# Reading a minibinder's interface with a Tilletia barrel protein

The target is a stress-response A/B barrel domain-containing protein from Tilletia, possibly a single domain of it.

Target sequence: MVFIHVVLVKVKPEVASSKLDEFIAHVDSLKSLDVVKEKCTAVGHGPPVIADRAQGFDYGLYTHFNSRADYEVYRDDPAHRDFVRTILAPNTDSVLAYDFDNP

The starting design, an 86-residue minibinder: GRMTDRAIDELIERLRRAGRPDLAEIAEIFRGMTDEERRRYLSNDKLANGVIYSVLGEHPSDQEQYDAYKAVHLIKEALDAEEAAQ

Co-folded model of the target and the binder:
């Protein structure tokens, strides 16, 4: 059983044009969070391979967990909340979160 | 001030039209503040989070947290812009 958390974002045009490498480095820093090391079984991120099919989303992130409960610990963790507050919200115009189980 | 008030009023209207009365309520709390209060709350994570979680509850979804942080960040940008124009 794996709980799969997928997050797609539309990066602000000004971030995409002049700060994209910095934004990507900050997204990658999730791998260094204690809660991620303890709870996630996989983490990855990247731009769309086929942008025309991505409906305007231009960056994606996934985290995998052994259970919904482990995801909820991650969701509520202060370090993850700080990531949402200081990295995602200021640098993106919208987010789509799509969660599913992979038995 | 007037510029920030207008920006917050426009945000509230947009949030209500989008069917997000939860986020509109957060923005209304900031609407009722003076600019000095807004700066104090927006500069202190505990105060800003207090407003957000008083409306959303203890365990909001990732989407709810993102949306709330986004709304509060827009208010901060409006306040910053008005101060820069002074």

The site on the target has a helical part, which includes Arg75, His80, Arg81, Val84, Arg85 and Leu88. Beside it lie strands carrying His5, Val7, Val95 and Ala97. The binder faces this surface with helices 4 and 5 and the loop between them.

Every structure and outcome here is a computed view of the interface, not a laboratory measurement. Each mutant is compared with the template, meaning the best design so far, which at first is the starting design.

## Helix 5 at positions 62 and 66

Would you expect D62S to push the binder's affinity up or down? Down, and by a long way, according to the prediction. In the template, Asp62 on helix 5 hydrogen-bonds to the target's His5 and Tyr71 and rests against Arg75. With serine there, the binder cannot be placed on the target with confidence. Serine may be too short to reach those partners, and it offers little surface in exchange.

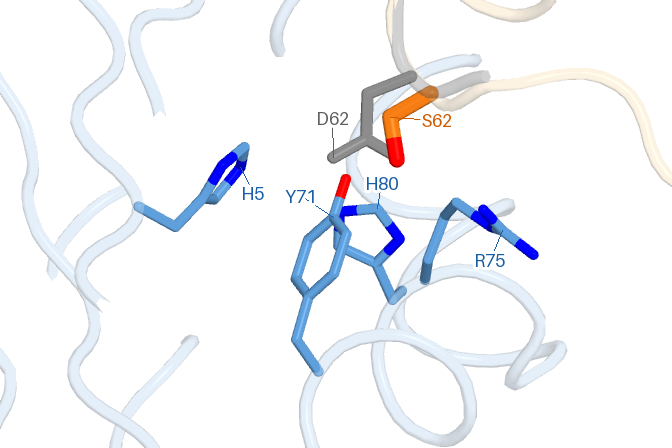
D62S laid onto the template's pose, with the old side chain gray, the new one orange, and target residues His5, Tyr71, Arg75 and His80 blue. Only one of the repeated predictions is pictured each time, with dashes for its possible hydrogen bonds; the text follows the consensus of the predictions, so the two can differ.

Does binding survive Y66K intact? No, it is predicted to weaken sharply. The binder's Tyr66, a turn further along helix 5, lies against target residues Val84, Leu88, Ala89, Ser94 and Val95. It also hydrogen-bonds to the Thr92 side chain and to the backbone of Thr92 and Ser94. The mutant has no reliable pose, plausibly because lysine removes a broad ring and brings a charge into largely nonpolar surroundings.

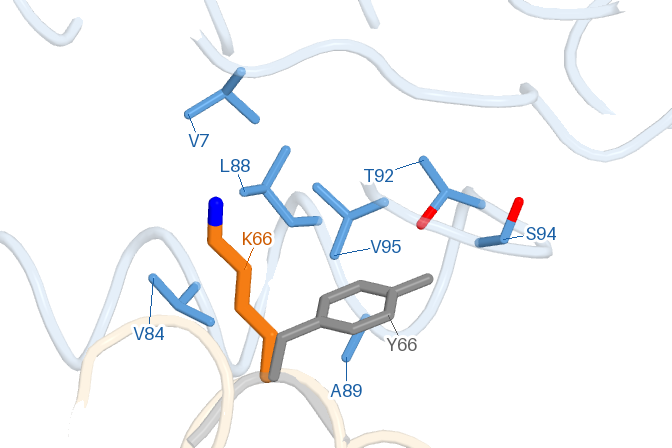
Y66K laid onto the template's pose, among target residues including Val84, Leu88, Thr92 and Val95.

Is binding to the target enhanced by D62N? No, predicted binding is diminished, though less than with serine. Asparagine has nearly the shape of aspartate, but it is neutral and trades a hydrogen-bond acceptor for a donor. That may suit the target's His5 and Tyr71 less well, although the mutant's placement is too uncertain to show which bonds remain.

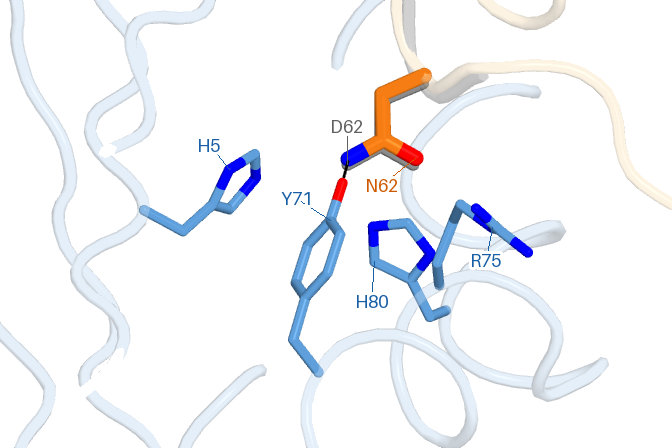
D62N beside the target's His5, Tyr71, Arg75 and His80.

If Y66I went into the binder, would the complex be more or less stable? Much less stable, as modelled, and no dependable arrangement of the two chains emerges. Isoleucine is hydrophobic like the target's Val84 and Leu88, but it is short, branched and unable to replace the tyrosine's hydrogen bonds. Together with the lysine result, this suggests that the spot favors the ring's reach and shape, its hydroxyl, or both.

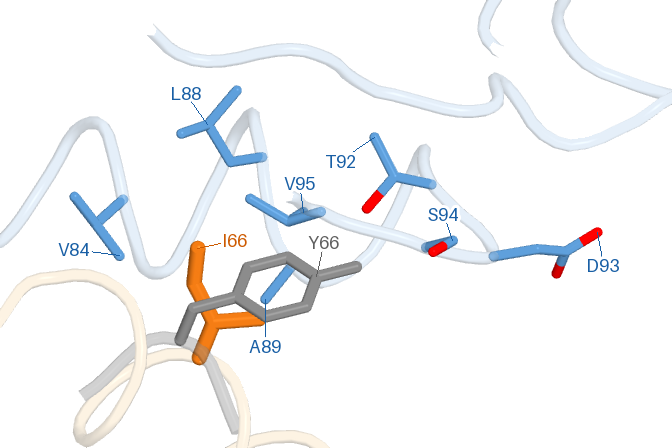
Y66I with target residues including Val84, Leu88, Thr92 and Ser94.

Which way do you think D62Q moves the affinity? Steeply down, in the prediction. Glutamine is neutral and a carbon longer than aspartate, so its polar tip may fit poorly where Asp62 meets the target's His5 and Tyr71. Without a trustworthy pose, that remains an inference. The starting design is still the template.

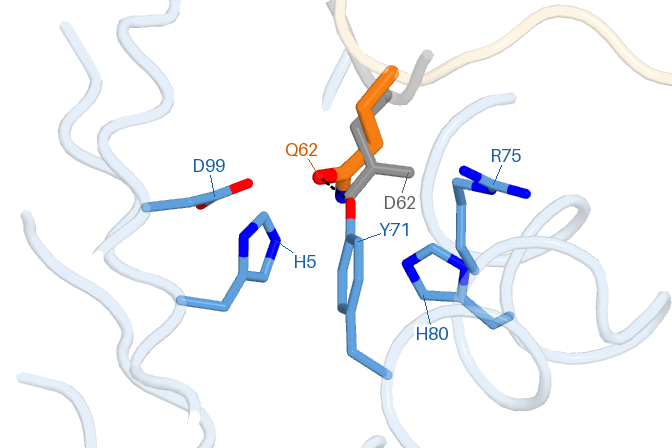
D62Q near the target's His5, Tyr71, Arg75, His80 and Asp99.

## Neighboring positions on helix 5

Does binding come through Q65F intact? Yes, it is predicted to stay about the same. The binder's Gln65 lies against the target's Arg81 and hydrogen-bonds to it. Phenylalanine gives up that bond but touches both Arg81 and Val84.

Nearby, Arg81 loses its contacts with the binder's Tyr53 and Glu58, gaining a bond to the Pro60 backbone and a salt bridge with Asp62. Asp62 also settles against the target's His5 and lets go of Tyr71. The gains and losses seem to cancel, and the mutation is not kept.

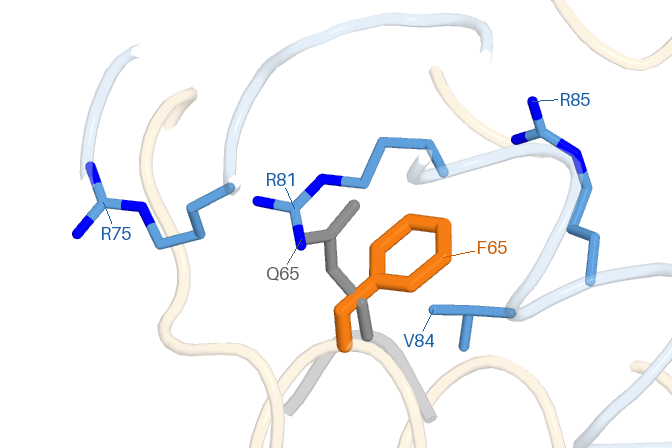
Q65F with the target's Arg75, Arg81, Val84 and Arg85.

Does K70N enhance binding? No, computed binding is diminished. The binder's Lys70 sits close to the target's Lys12, so removing a positive charge could relieve some repulsion. However, Lys70 also touches the target's Ala89 and hydrogen-bonds to the backbone of Ala89 and Thr92. The mutant's docking is uncertain, but asparagine is probably too short to keep those bonds, which may outweigh the repulsion.

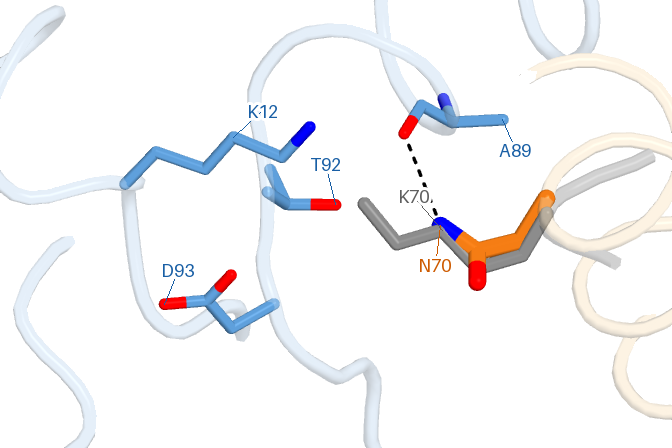
K70N near the target's Lys12, Ala89, Thr92 and Asp93.

With Q63M in the binder, would the complex gain or lose stability? It is predicted to be about equally stable. The binder's Gln63 only grazes the target's strand residues Val95 and Ala97, and methionine does the same. A greasier side chain presumably earns little unless it becomes buried, and the template keeps its glutamine.

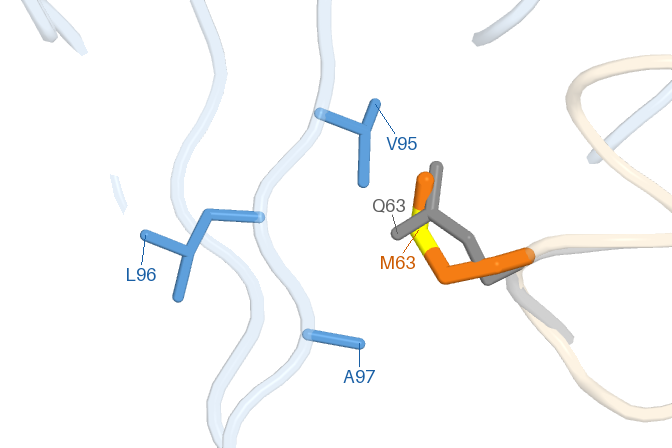
Q63M beside the target's Val95, Leu96 and Ala97.

## Helix 3 and the edge of the site

What is your guess for L42A: affinity up or down? Up, by the prediction. Neither leucine nor alanine at this position on helix 3 makes a lasting contact with the target. Elsewhere, the binder's Asp62 comes to rest against the target's His5, while its Asp45 loses a salt bridge with Arg85. These contacts do not explain the gain, though a smaller side chain might let the binder's helices settle differently. The L42A mutant becomes the template.

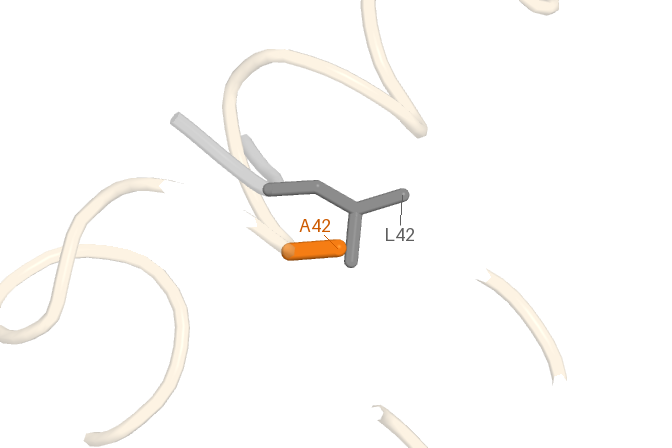
L42A, with no target residue close enough to be drawn.

## Around the target's His5 and Arg81

Does binding survive D62F intact? Yes, and it is predicted to improve. The binder loses the aspartate's hydrogen bonds to the target's His5 and Tyr71. In their place, the phenylalanine ring nestles among His5, Val7, His80, Val84, Leu88 and Ala97, spanning the strands and the helical part of the site.

Serine, asparagine and glutamine all fare worse than aspartate, yet the charge is evidently dispensable. A likely reading is that a large nonpolar ring more than repays the lost bonds, which those polar replacements cannot do. D62F joins L42A in the template.

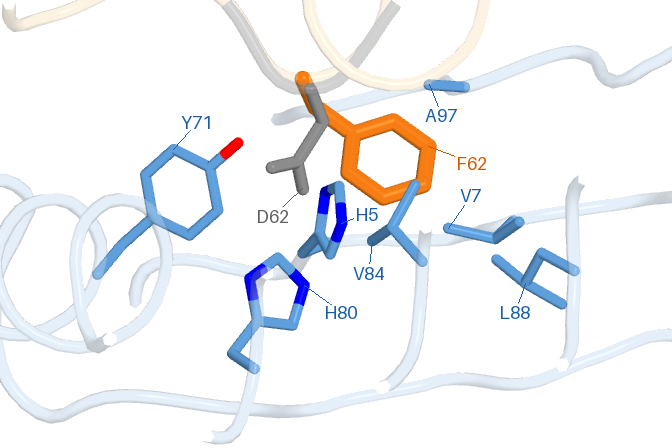
D62F among the target's His5, Val7, Tyr71, His80, Val84, Leu88 and Ala97.

Is binding enhanced by Y53F? Yes, predicted binding is enhanced. In the current template, Tyr53 on helix 4 leans on the target's Arg81 and hydrogen-bonds to it. Phenylalanine keeps the ring contact without the bond. Perhaps that bond is worth less than the cost of stripping water from the hydroxyl, but the contacts alone do not account for the gain. The template is now L42A/Y53F/D62F.

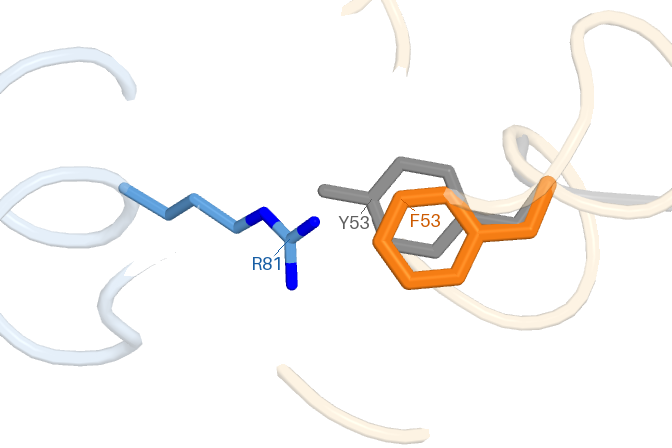
Y53F next to the target's Arg81.

If F62I went into the binder, would the complex be more or less stable? Less stable, as computed. Isoleucine still touches the target's His5, His80 and Ala97, but it trades Val7, Val84 and Leu88 for Tyr71 and Arg75. It seems too short to reach the nonpolar side of the pocket. A new hydrogen bond from the binder's Gln63 to the Ala97 backbone does not make up the difference, so Phe62 stays.

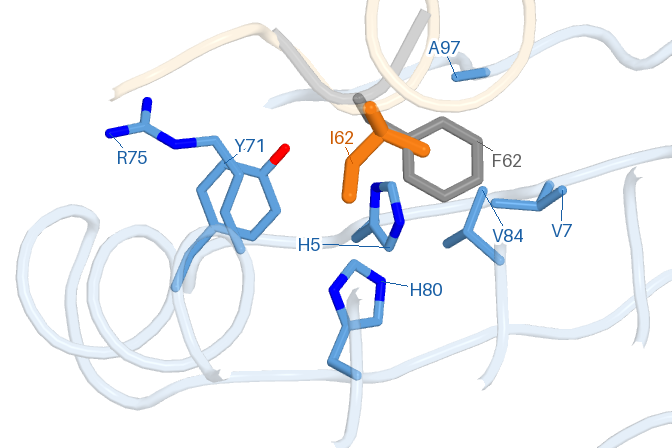
F62I with target residues including His5, Val7, Tyr71, Arg75, His80 and Ala97.

Would you say Q65Y raises or lowers the affinity? It lowers the predicted affinity. In this template, Gln65 hydrogen-bonds to the backbone of the target's Arg75. Tyrosine instead lies along Arg81, Val84 and Arg85 and bonds to Arg85. The binder also gains contacts from Asp45 to Arg85 and from Gln63 to the backbone of Val95 and Ala97.

However, its His59, Tyr66 and Tyr69 lose their packing against the target's Asp76, Ala89 and Val84, respectively. As with Q65F on the starting design, a ring here seems to rearrange its neighbors without net benefit, this time at a cost.

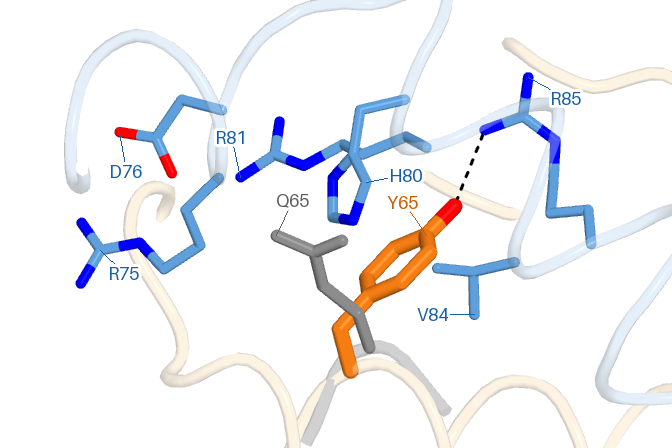
Q65Y with the target's Arg75, Asp76, His80, Arg81, Val84 and Arg85.

## The helical face from Arg81 to Arg85

Is binding left intact by Y69M? No, it is expected to weaken greatly. Tyr69 on the binder's helix 5 covers the target's Val84 and Arg85, and with methionine no convincing bound arrangement appears. A flat, rigid ring can lie across both a valine and an arginine, which a slim, flexible chain probably does less well.

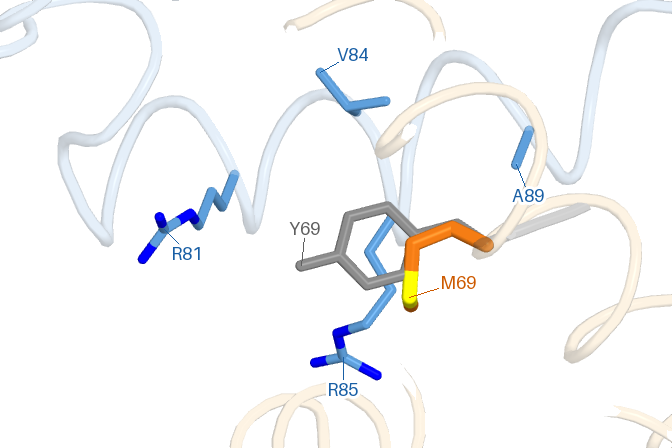
Y69M laid onto the template's pose, with the target's Arg81, Val84, Arg85 and Ala89.

Does F53N strengthen binding to the target? No, predicted binding is essentially unaltered. The ring's contact with the target's Arg81 gives way to a hydrogen bond from asparagine. Arg81 also gains bonds to the binder's Asn49 and Tyr69 and a contact with Gln65, while losing its bond to the Glu58 backbone. Polar contacts apparently serve about as well as the ring, and the template retains Phe53.

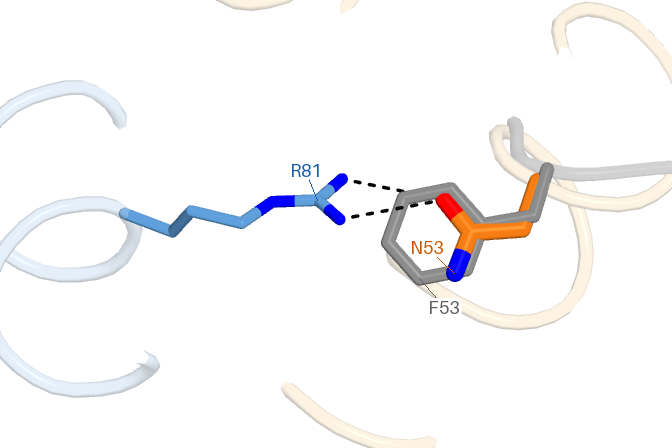
F53N next to the target's Arg81.

Would F53D make the complex more or less stable? More stable, in the prediction. Where phenylalanine only rests against the target's Arg81, aspartate forms a salt bridge with it. The binder's Asn49 now touches and hydrogen-bonds to that arginine, the Glu58 backbone releases it, and the Ala42 backbone bonds to the target's Arg85. Since the similarly shaped asparagine brings no gain, the negative charge is the likely cause. Asp53 goes into the template.

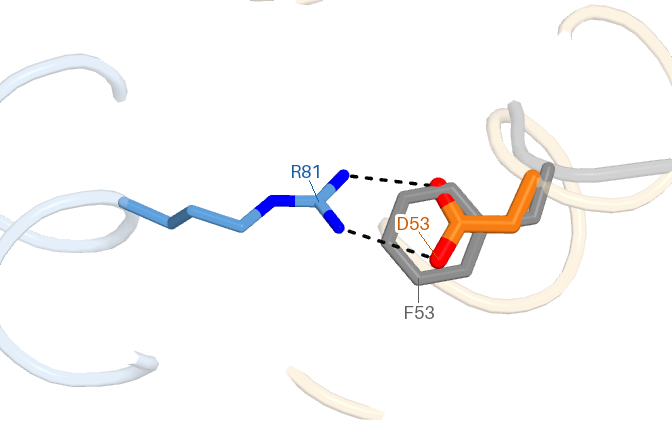
F53D next to the target's Arg81.

Do you expect Y69V to send the affinity up or down? Down, as modelled. In this template, Tyr69 hydrogen-bonds to the target's Arg81 as well as covering Val84 and Arg85. Valine keeps the latter contacts but cannot make the bond. The binder's Asn49 also loses its bond to Arg81, and Tyr66 slips off Ala89. With methionine also faring poorly, the tyrosine seems to supply a shape and reach that nonpolar character alone cannot match, and it stays.

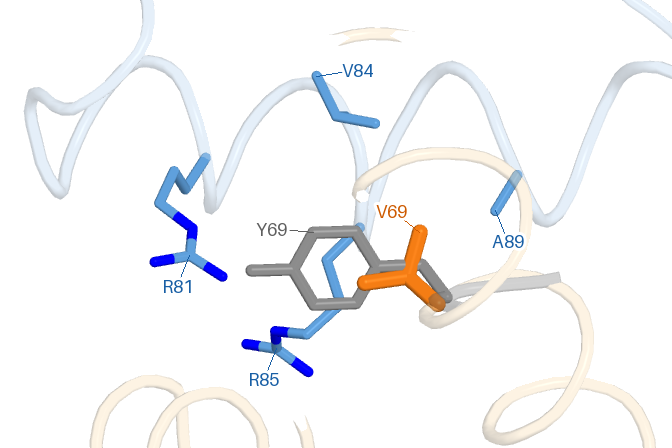
Y69V with the target's Arg81, Val84, Arg85 and Ala89.

## The interface as a whole

The best design of the series carries L42A/Y53D/D62F relative to the start. It is predicted to bind far better than the starting design, and its interface is modelled with confidence.

Its sequence: GRMTDRAIDELIERLRRAGRPDLAEIAEIFRGMTDEERRRYASNDKLANGVIDSVLGEHPSFQEQYDAYKAVHLIKEALDAEEAAQ

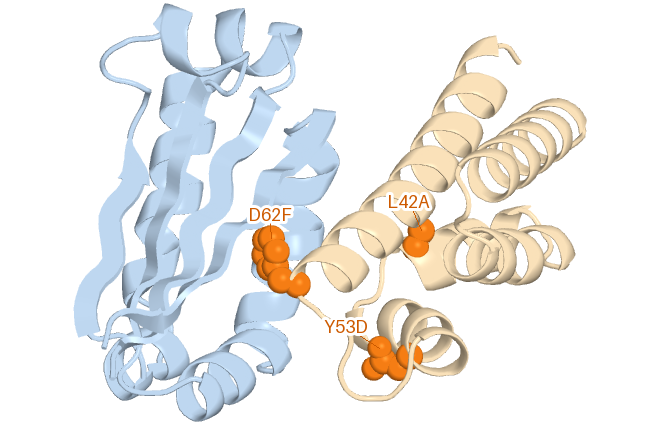
The whole final complex, with the target pale blue, the binder pale orange, and the side chains that differ from the start as orange spheres.

The predictions favor a binder with a row of aromatic side chains along helix 5. Position 62 does best with phenylalanine, which reaches from the target's His5 and Val7 across to Val84 and Leu88. Position 66 favors tyrosine, combining nonpolar packing with hydrogen bonds to the target's Thr92 and Ser94. Position 69 also favors tyrosine, lying over Val84 and Arg85.

Around that row, the predictions favor aspartate at binder position 53 to pair with the target's Arg81, and lysine at 70 to reach the backbone of Ala89 and Thr92. Alanine is preferred to leucine at 42, for reasons that remain unclear.

They argue against neutral polar side chains at 62, against replacing the rings at 62, 66 or 69 with the nonaromatic side chains tried here, and against shortening Lys70 to asparagine. Methionine at 63 and phenylalanine at 65 bring no predicted benefit, and tyrosine at 65 is best avoided.